Designing a minibinder against a bacterial RecD/TraA family helicase

The target is a bacterial protein assigned to the RecD/TraA helicase family, and the sequence used here may be a single domain of it.

Target sequence: MNIDDILFKLSKSKFRSSFHLKQKDLDYIEKKGLKTIESHAYDFIRTRLAPENPLNDGKQTPTHGHPVFVSEHATATCCRECLYKWHHIRKNHELSEKEIDYVVKVIMTWIKNEMTKP

Starting minibinder, 73 residues long: GQSPENATIIDVISKAFELMTEAEFDEFYERMMKNRDNQALKEAVMRVFLAYENGEISAAEAKRRALELVRAQ

The two are predicted to dock like this:
């Protein structure tokens, strides 16, 4: 349940470890700042992932086109099935504020780590 | 395949991010997210982005039309 432990486990997955921020992502983060990116993460998670039964908006999170989307795939926070498998968050309820905070913290921790990689 | 009738908010945001400058995206984001439940708007914006991707209109025209749509709300 420690975020560092789950990120280490994710680093062992070939698929999950294949996602990286692109230059446009990095440039955007630099111009807007991490607080803006975190605000966007909350927006996306509250609208797409938090509902108990995501209806037609339950389609796959894009793999590009925003730093948060890239992070969601790298951290397995991109869908309710992934949350269940990797983060042990059940599928049959609306995400609580604590669960939303956890998911956003995972997303943002991965982004910060990507920005500091040698 | 994506169809405009089934456009989701994150698909629209993803395409806008790829196409727009930082300043253009900021305005689009704020207006689009304010209207995230408006399916007709999402469909209209997606049709613009798909027209660009199909080579039917320029990037400049796609950005202009997408911004006009969200500003009209």

The site on the target combines helical residues, including Lys24, Tyr28, Lys32, His40, Asp43, Phe44 and Phe69, with a loop carrying Pro62, His64, Gly65 and His66. The binder meets it with its first two helices and the loop between them. All structures and binding outcomes here are computational estimates, and none has been measured. Each mutant is made from the running best, initially the starting design, and compared with it.

1. Binder Glu18, in the first helix, rests against target Gly65 and hydrogen-bonds to its backbone. After E18V, how well does the mutant bind? Probably far less well than before. The mutant has no reliable modelled position on the target. Valine is short, branched and unable to form a side-chain hydrogen bond, so it plausibly loses hold of the target loop.

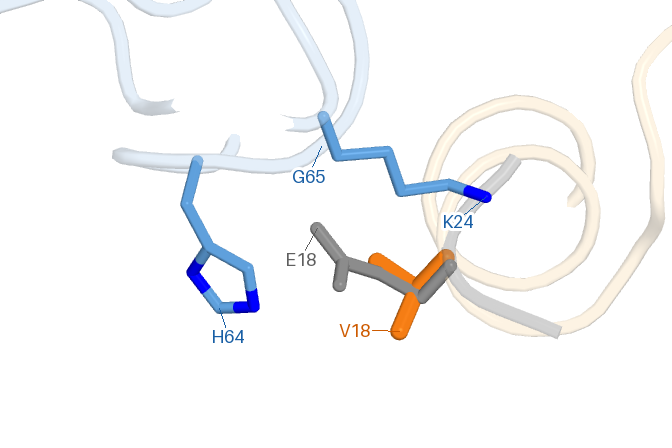
E18V is shown with the old side chain in gray, the new one in orange, and target Lys24, His64 and Gly65 in blue. Only one of the repeated predictions is pictured each time, with dashes for its possible hydrogen bonds; the text counts only contacts that most of the models share.

2. Binder Glu22, in the second helix, lies against target Tyr28, Lys31 and Lys32, forming a salt bridge with Lys32. Does E22G leave binding unchanged? No, predicted binding drops sharply. No convincing complex emerges. Glycine offers no side chain for packing and tends to loosen helices, and either effect could be responsible.

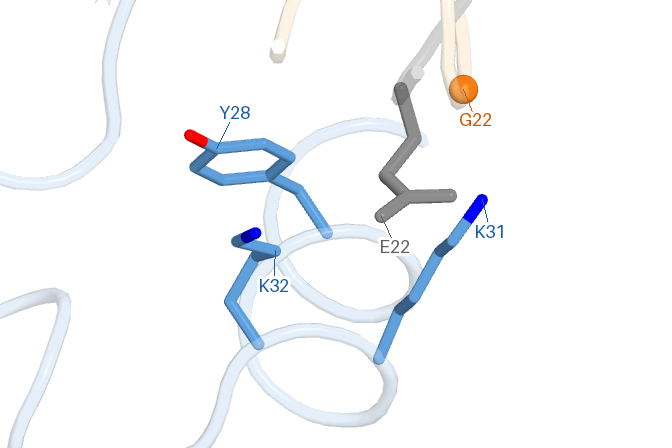
E22G is shown with target Tyr28, Lys31 and Lys32.

3. E22K reverses the charge of the same glutamate beside target Tyr28, Lys31 and Lys32. What is the net effect on binding? A large predicted loss. The binder's placement becomes uncertain, probably because the new lysine is repelled by the target's neighboring lysines.

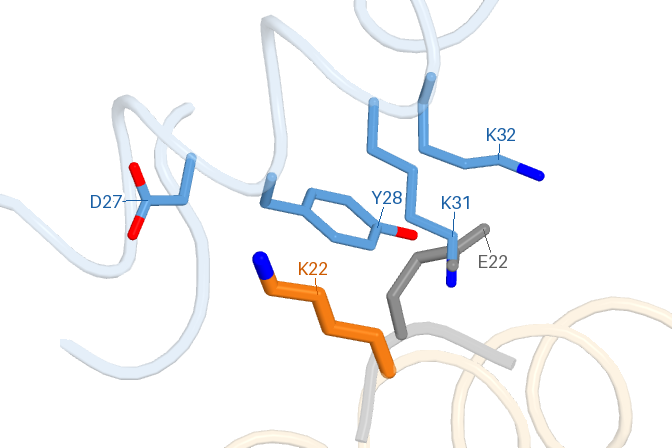
E22K is shown with target Asp27, Tyr28, Lys31 and Lys32.

4. Binder Tyr29, in the second helix, packs against target His40 and Phe44 and hydrogen-bonds to Asp43. Does the Y29A mutant outperform the running best? No, it is predicted to bind far more weakly. Its contacts cannot be assigned with confidence. Alanine lacks both the ring and the hydroxyl, so it presumably cannot reach these partners.

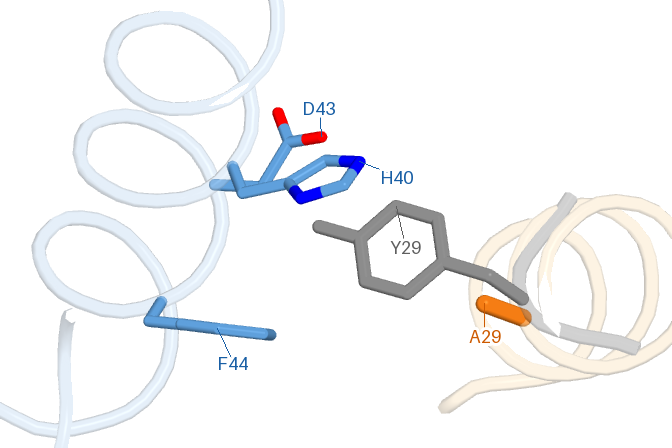
Y29A is shown with target His40, Asp43 and Phe44.

5. Binder Met33, farther along the second helix, touches target Asp43. How well does the design bind after M33K? Probably less well than before. The lysine keeps the contact and adds a salt bridge to Asp43, so the contacts do not explain the loss. One possibility is that the ion pair fails to repay the cost of drawing charges out of water.

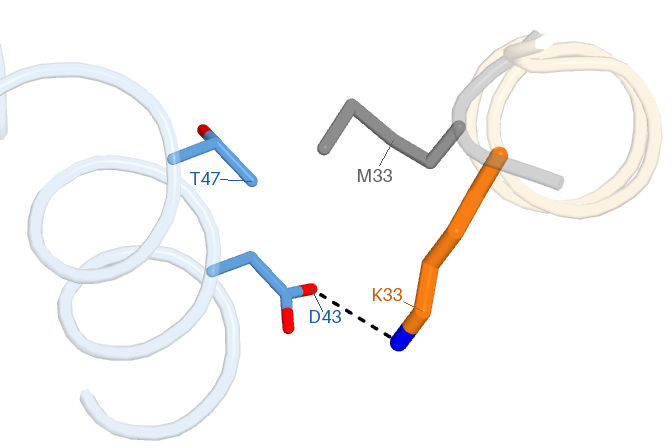
M33K is shown with target Asp43 and Thr47.

6. Binder Phe25, in the second helix, sits against target Tyr28 and His66. Is binding the same after F25L? No, it is expected to fall steeply. The model no longer settles on a bound arrangement. Leucine is still hydrophobic, which suggests that these target rings need the size or flat face of an aromatic partner.

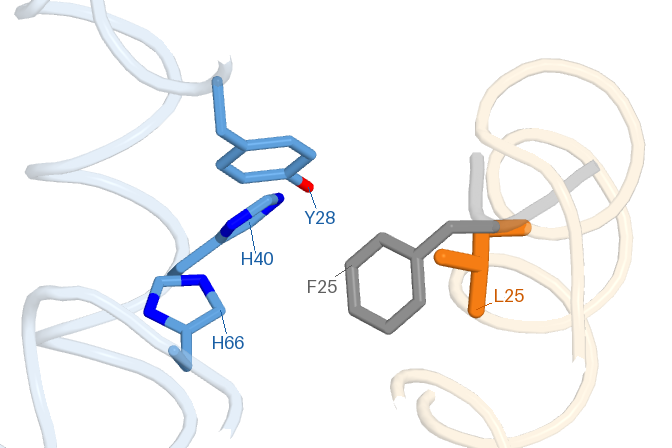
F25L is shown with target Tyr28, His40 and His66.

7. E22A shortens binder Glu22, which contacts target Tyr28 and Lys31 and pairs with Lys32. What is the net effect? A predicted gain in binding, and this mutant becomes the running best. Ala22 still touches Tyr28 and Lys31 but gives up Lys32, so that salt bridge appears dispensable. Alanine may suit the spot because it packs compactly and favors a helix, without glycine's flexibility or lysine's positive charge.

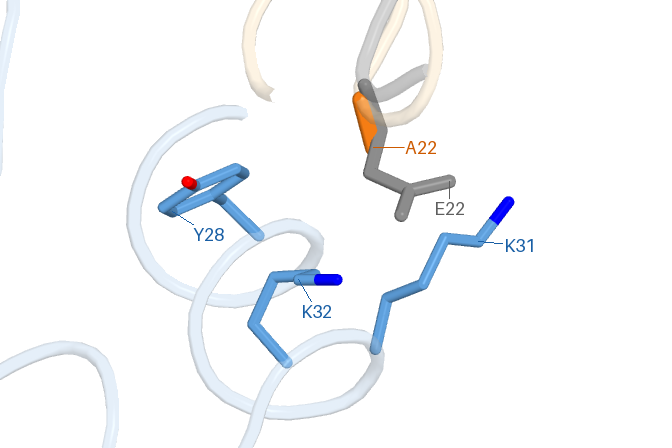
E22A is shown with target Tyr28, Lys31 and Lys32.

8. Binder Asp26, in the second helix, hydrogen-bonds to target Tyr28 and forms a salt bridge with Lys32. Does D26E beat the running best? No, predicted binding is on par, and Asp26 stays. Glutamate keeps the salt bridge but loses the bond to Tyr28, while the backbone of binder Phe17 gains one to target Lys24. These changes may roughly cancel.

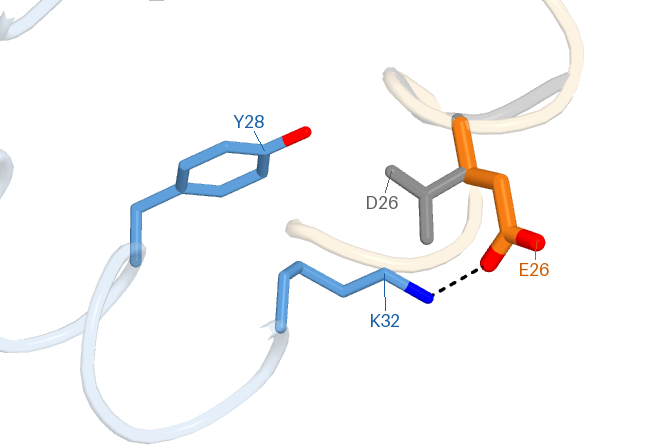
D26E is shown with target Tyr28 and Lys32.

9. Binder Phe17, in the first helix, nestles among target Lys24, Tyr28, Gly65, His66 and Pro67. After F17Y, how well does the mutant bind? Probably about as well as before, so the mutation is not kept. Tyrosine preserves the packing and hydrogen-bonds to target Asp25 and, through its backbone, to Lys24. Binder Asp26 loses its bond to target Tyr28, which may offset those additions.

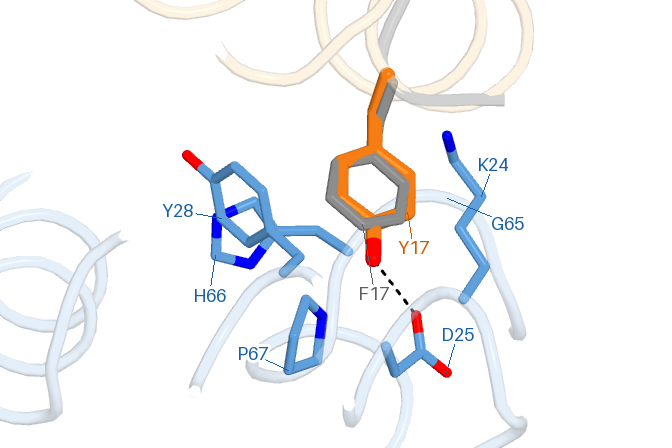
F17Y is shown with target Lys24, Asp25, Tyr28, Gly65, His66 and Pro67.

10. Y29F removes only the hydroxyl from binder Tyr29, which bonds to target Asp43 while its ring meets His40 and Phe44. Does this leave binding unchanged? No, computed binding falls a long way. No dependable complex is predicted even with the ring retained, which points to the hydroxyl and its bond to Asp43 as important.

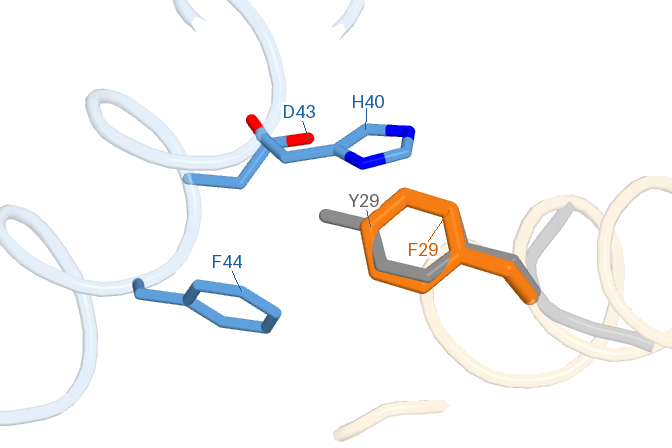
Y29F is shown with target His40, Asp43 and Phe44.

11. Binder Ser14, in the first helix, touches target Pro62 and Phe69 and hydrogen-bonds to the backbone of His64. What is the net effect of S14A? Essentially none is predicted, and Ser14 stays. Alanine loses the hydrogen bond but fits against Pro62, Gly65 and Phe69. Binder Glu18 also gains contact with target His64, and the binder's Phe17 backbone bonds to target Lys24. Small size may matter more here than the hydroxyl.

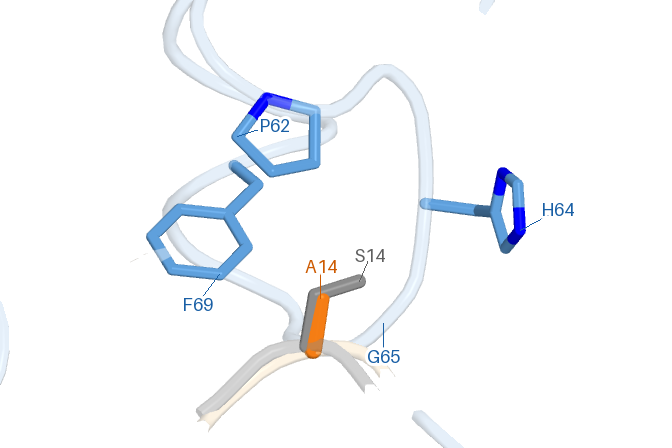
S14A is shown with target Pro62, His64, Gly65 and Phe69.

12. In the running best, binder Glu18 hydrogen-bonds to target His64 as well as the Gly65 backbone. Does the E18Q mutant do better? No, it is predicted to bind much less well. Glutamine touches both residues and keeps the bond to His64, but loses the one to Gly65. The charged carboxylate is probably the better acceptor for that backbone bond.

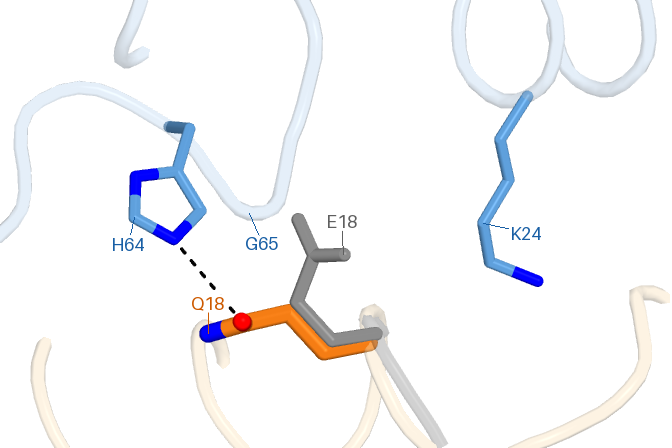
E18Q is shown with target Lys24, His64 and Gly65.

13. Binder Met20, in the loop between the helices, hydrogen-bonds through its backbone to target Lys24. How well does the design bind after M20K? Probably far less well than before. That bond survives, and the backbone of binder Phe17 adds another to Lys24, so the contacts leave the loss unexplained.

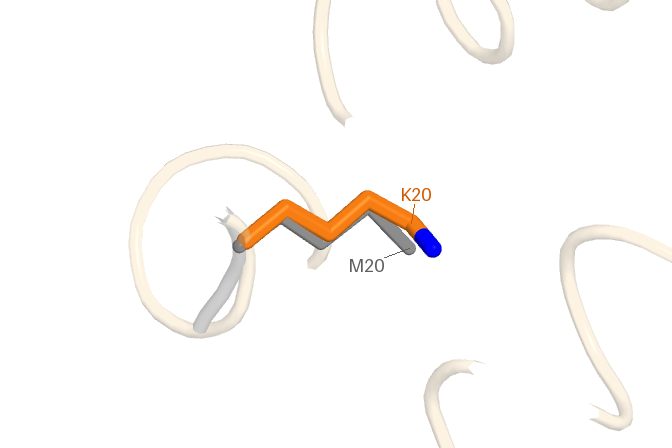
M20K is shown with no target residue near enough to be drawn.

14. Y29E puts an acid in place of binder Tyr29, the partner of target His40, Asp43 and Phe44. Does binding hold steady? No, it is expected to drop sharply. The mutant cannot be placed reliably on the target. Glutamate likely sacrifices the ring's packing while bringing a negative charge toward Asp43.

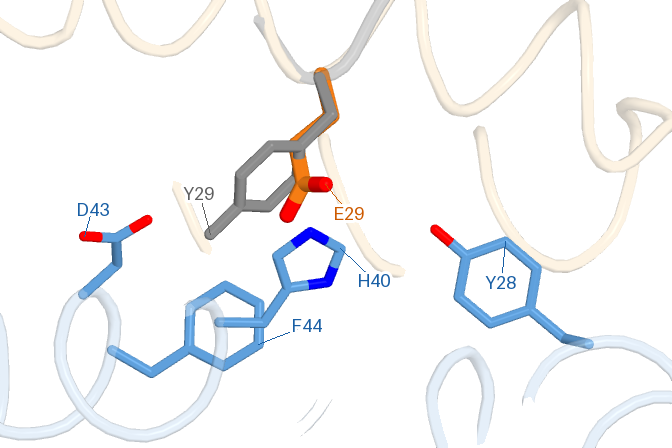
Y29E is laid onto the earlier design's pose, with target Tyr28, His40, Asp43 and Phe44.

15. E18T shortens binder Glu18, which bonds to target His64 and the Gly65 backbone. What is the net effect on binding? A predicted loss. Threonine only grazes target Lys24, His64 and Gly65 and seems too short to make either bond. The contacts do not show why it costs less than glutamine or valine.

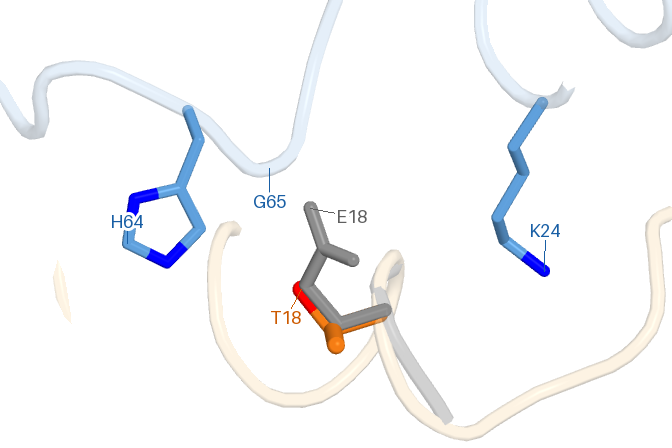
E18T is shown with target Lys24, His64 and Gly65.

16. Binder Ile10, in the first helix, touches target Arg48, Pro62 and Phe69 in the running best. Does the I10L mutant outperform that design? Yes, it is predicted to bind better, and I10L is carried forward with E22A. Leucine keeps those partners and reaches target Phe44, a contact the starting design also has. Binder Glu18 now touches target His64, and the binder's Phe17 backbone bonds to target Lys24. Branching farther from the backbone may let leucine seat the helix more snugly.

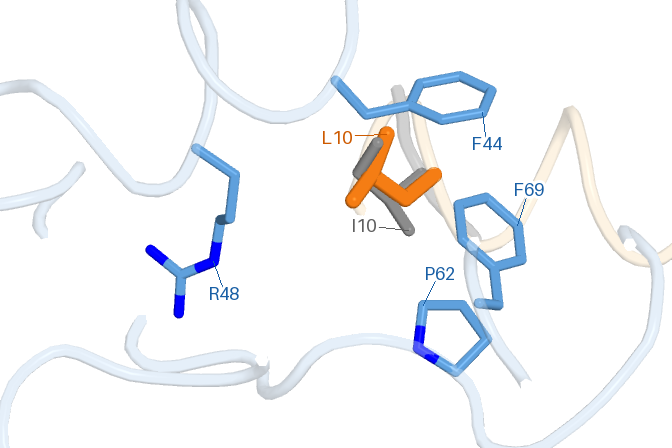
I10L is shown with target Phe44, Arg48, Pro62 and Phe69.

17. Binder Met33 now only brushes target Asp43. After M33E, how well does the mutant bind? Probably far less well than before. The new carboxylate lies close to Asp43, making repulsion a likely cause. Elsewhere, binder Asp26 loses its bond to target Tyr28, while binder Leu10 picks up a contact with target Gln60.

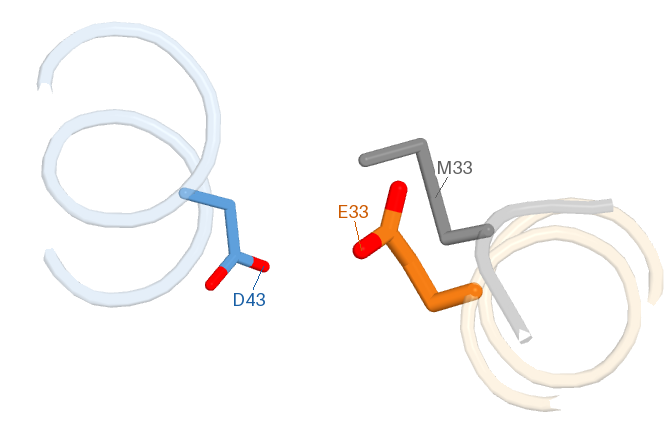
M33E is shown with target Asp43.

18. Binder Ser14 now fits against target Pro62, Gly65 and Phe69 and bonds to the His64 backbone. Does S14I leave binding unchanged? No, predicted binding falls steeply. No trustworthy bound arrangement is found. Since alanine is tolerated without the hydrogen bond, the likelier problem is that isoleucine crowds the target loop.

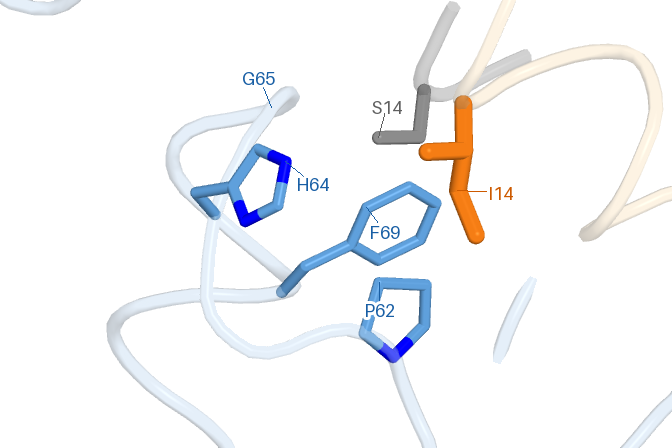
S14I is shown with target Pro62, His64, Gly65 and Phe69.

The best design overall is I10L+E22A, which is predicted to bind far better than the starting design and has a confidently modelled interface.

Final sequence: GQSPENATILDVISKAFELMTAAEFDEFYERMMKNRDNQALKEAVMRVFLAYENGEISAAEAKRRALELVRAQ

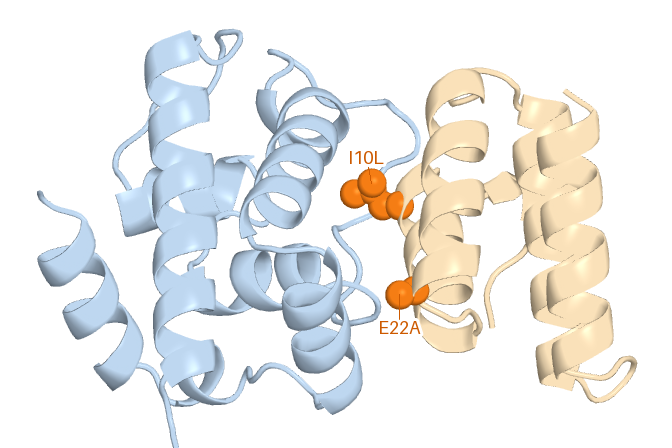
The whole final complex is shown with the target in pale blue, the binder in pale orange and the I10L+E22A side chains as orange spheres.

On the binder's first helix, the predictions favor leucine at position 10, which joins the unchanged Ile13 in covering target Phe44 and Phe69. They also favor a small residue at 14, either serine or alanine, and glutamate at 18 to hold the target's Gly65 backbone. At 17, phenylalanine and tyrosine serve about equally.

On the second helix, they favor alanine at 22, phenylalanine at 25 against target Tyr28 and His66, and tyrosine at 29, with its hydroxyl reaching target Asp43. Either aspartate or glutamate at 26 can pair with target Lys32.

The binder changes that the predictions argue against are bulk at 14, lysine in place of Met20, glycine or lysine at 22, and a charge of either sign in place of Met33. At Glu18, Phe25 and Tyr29, even conservative replacements carry a large predicted cost.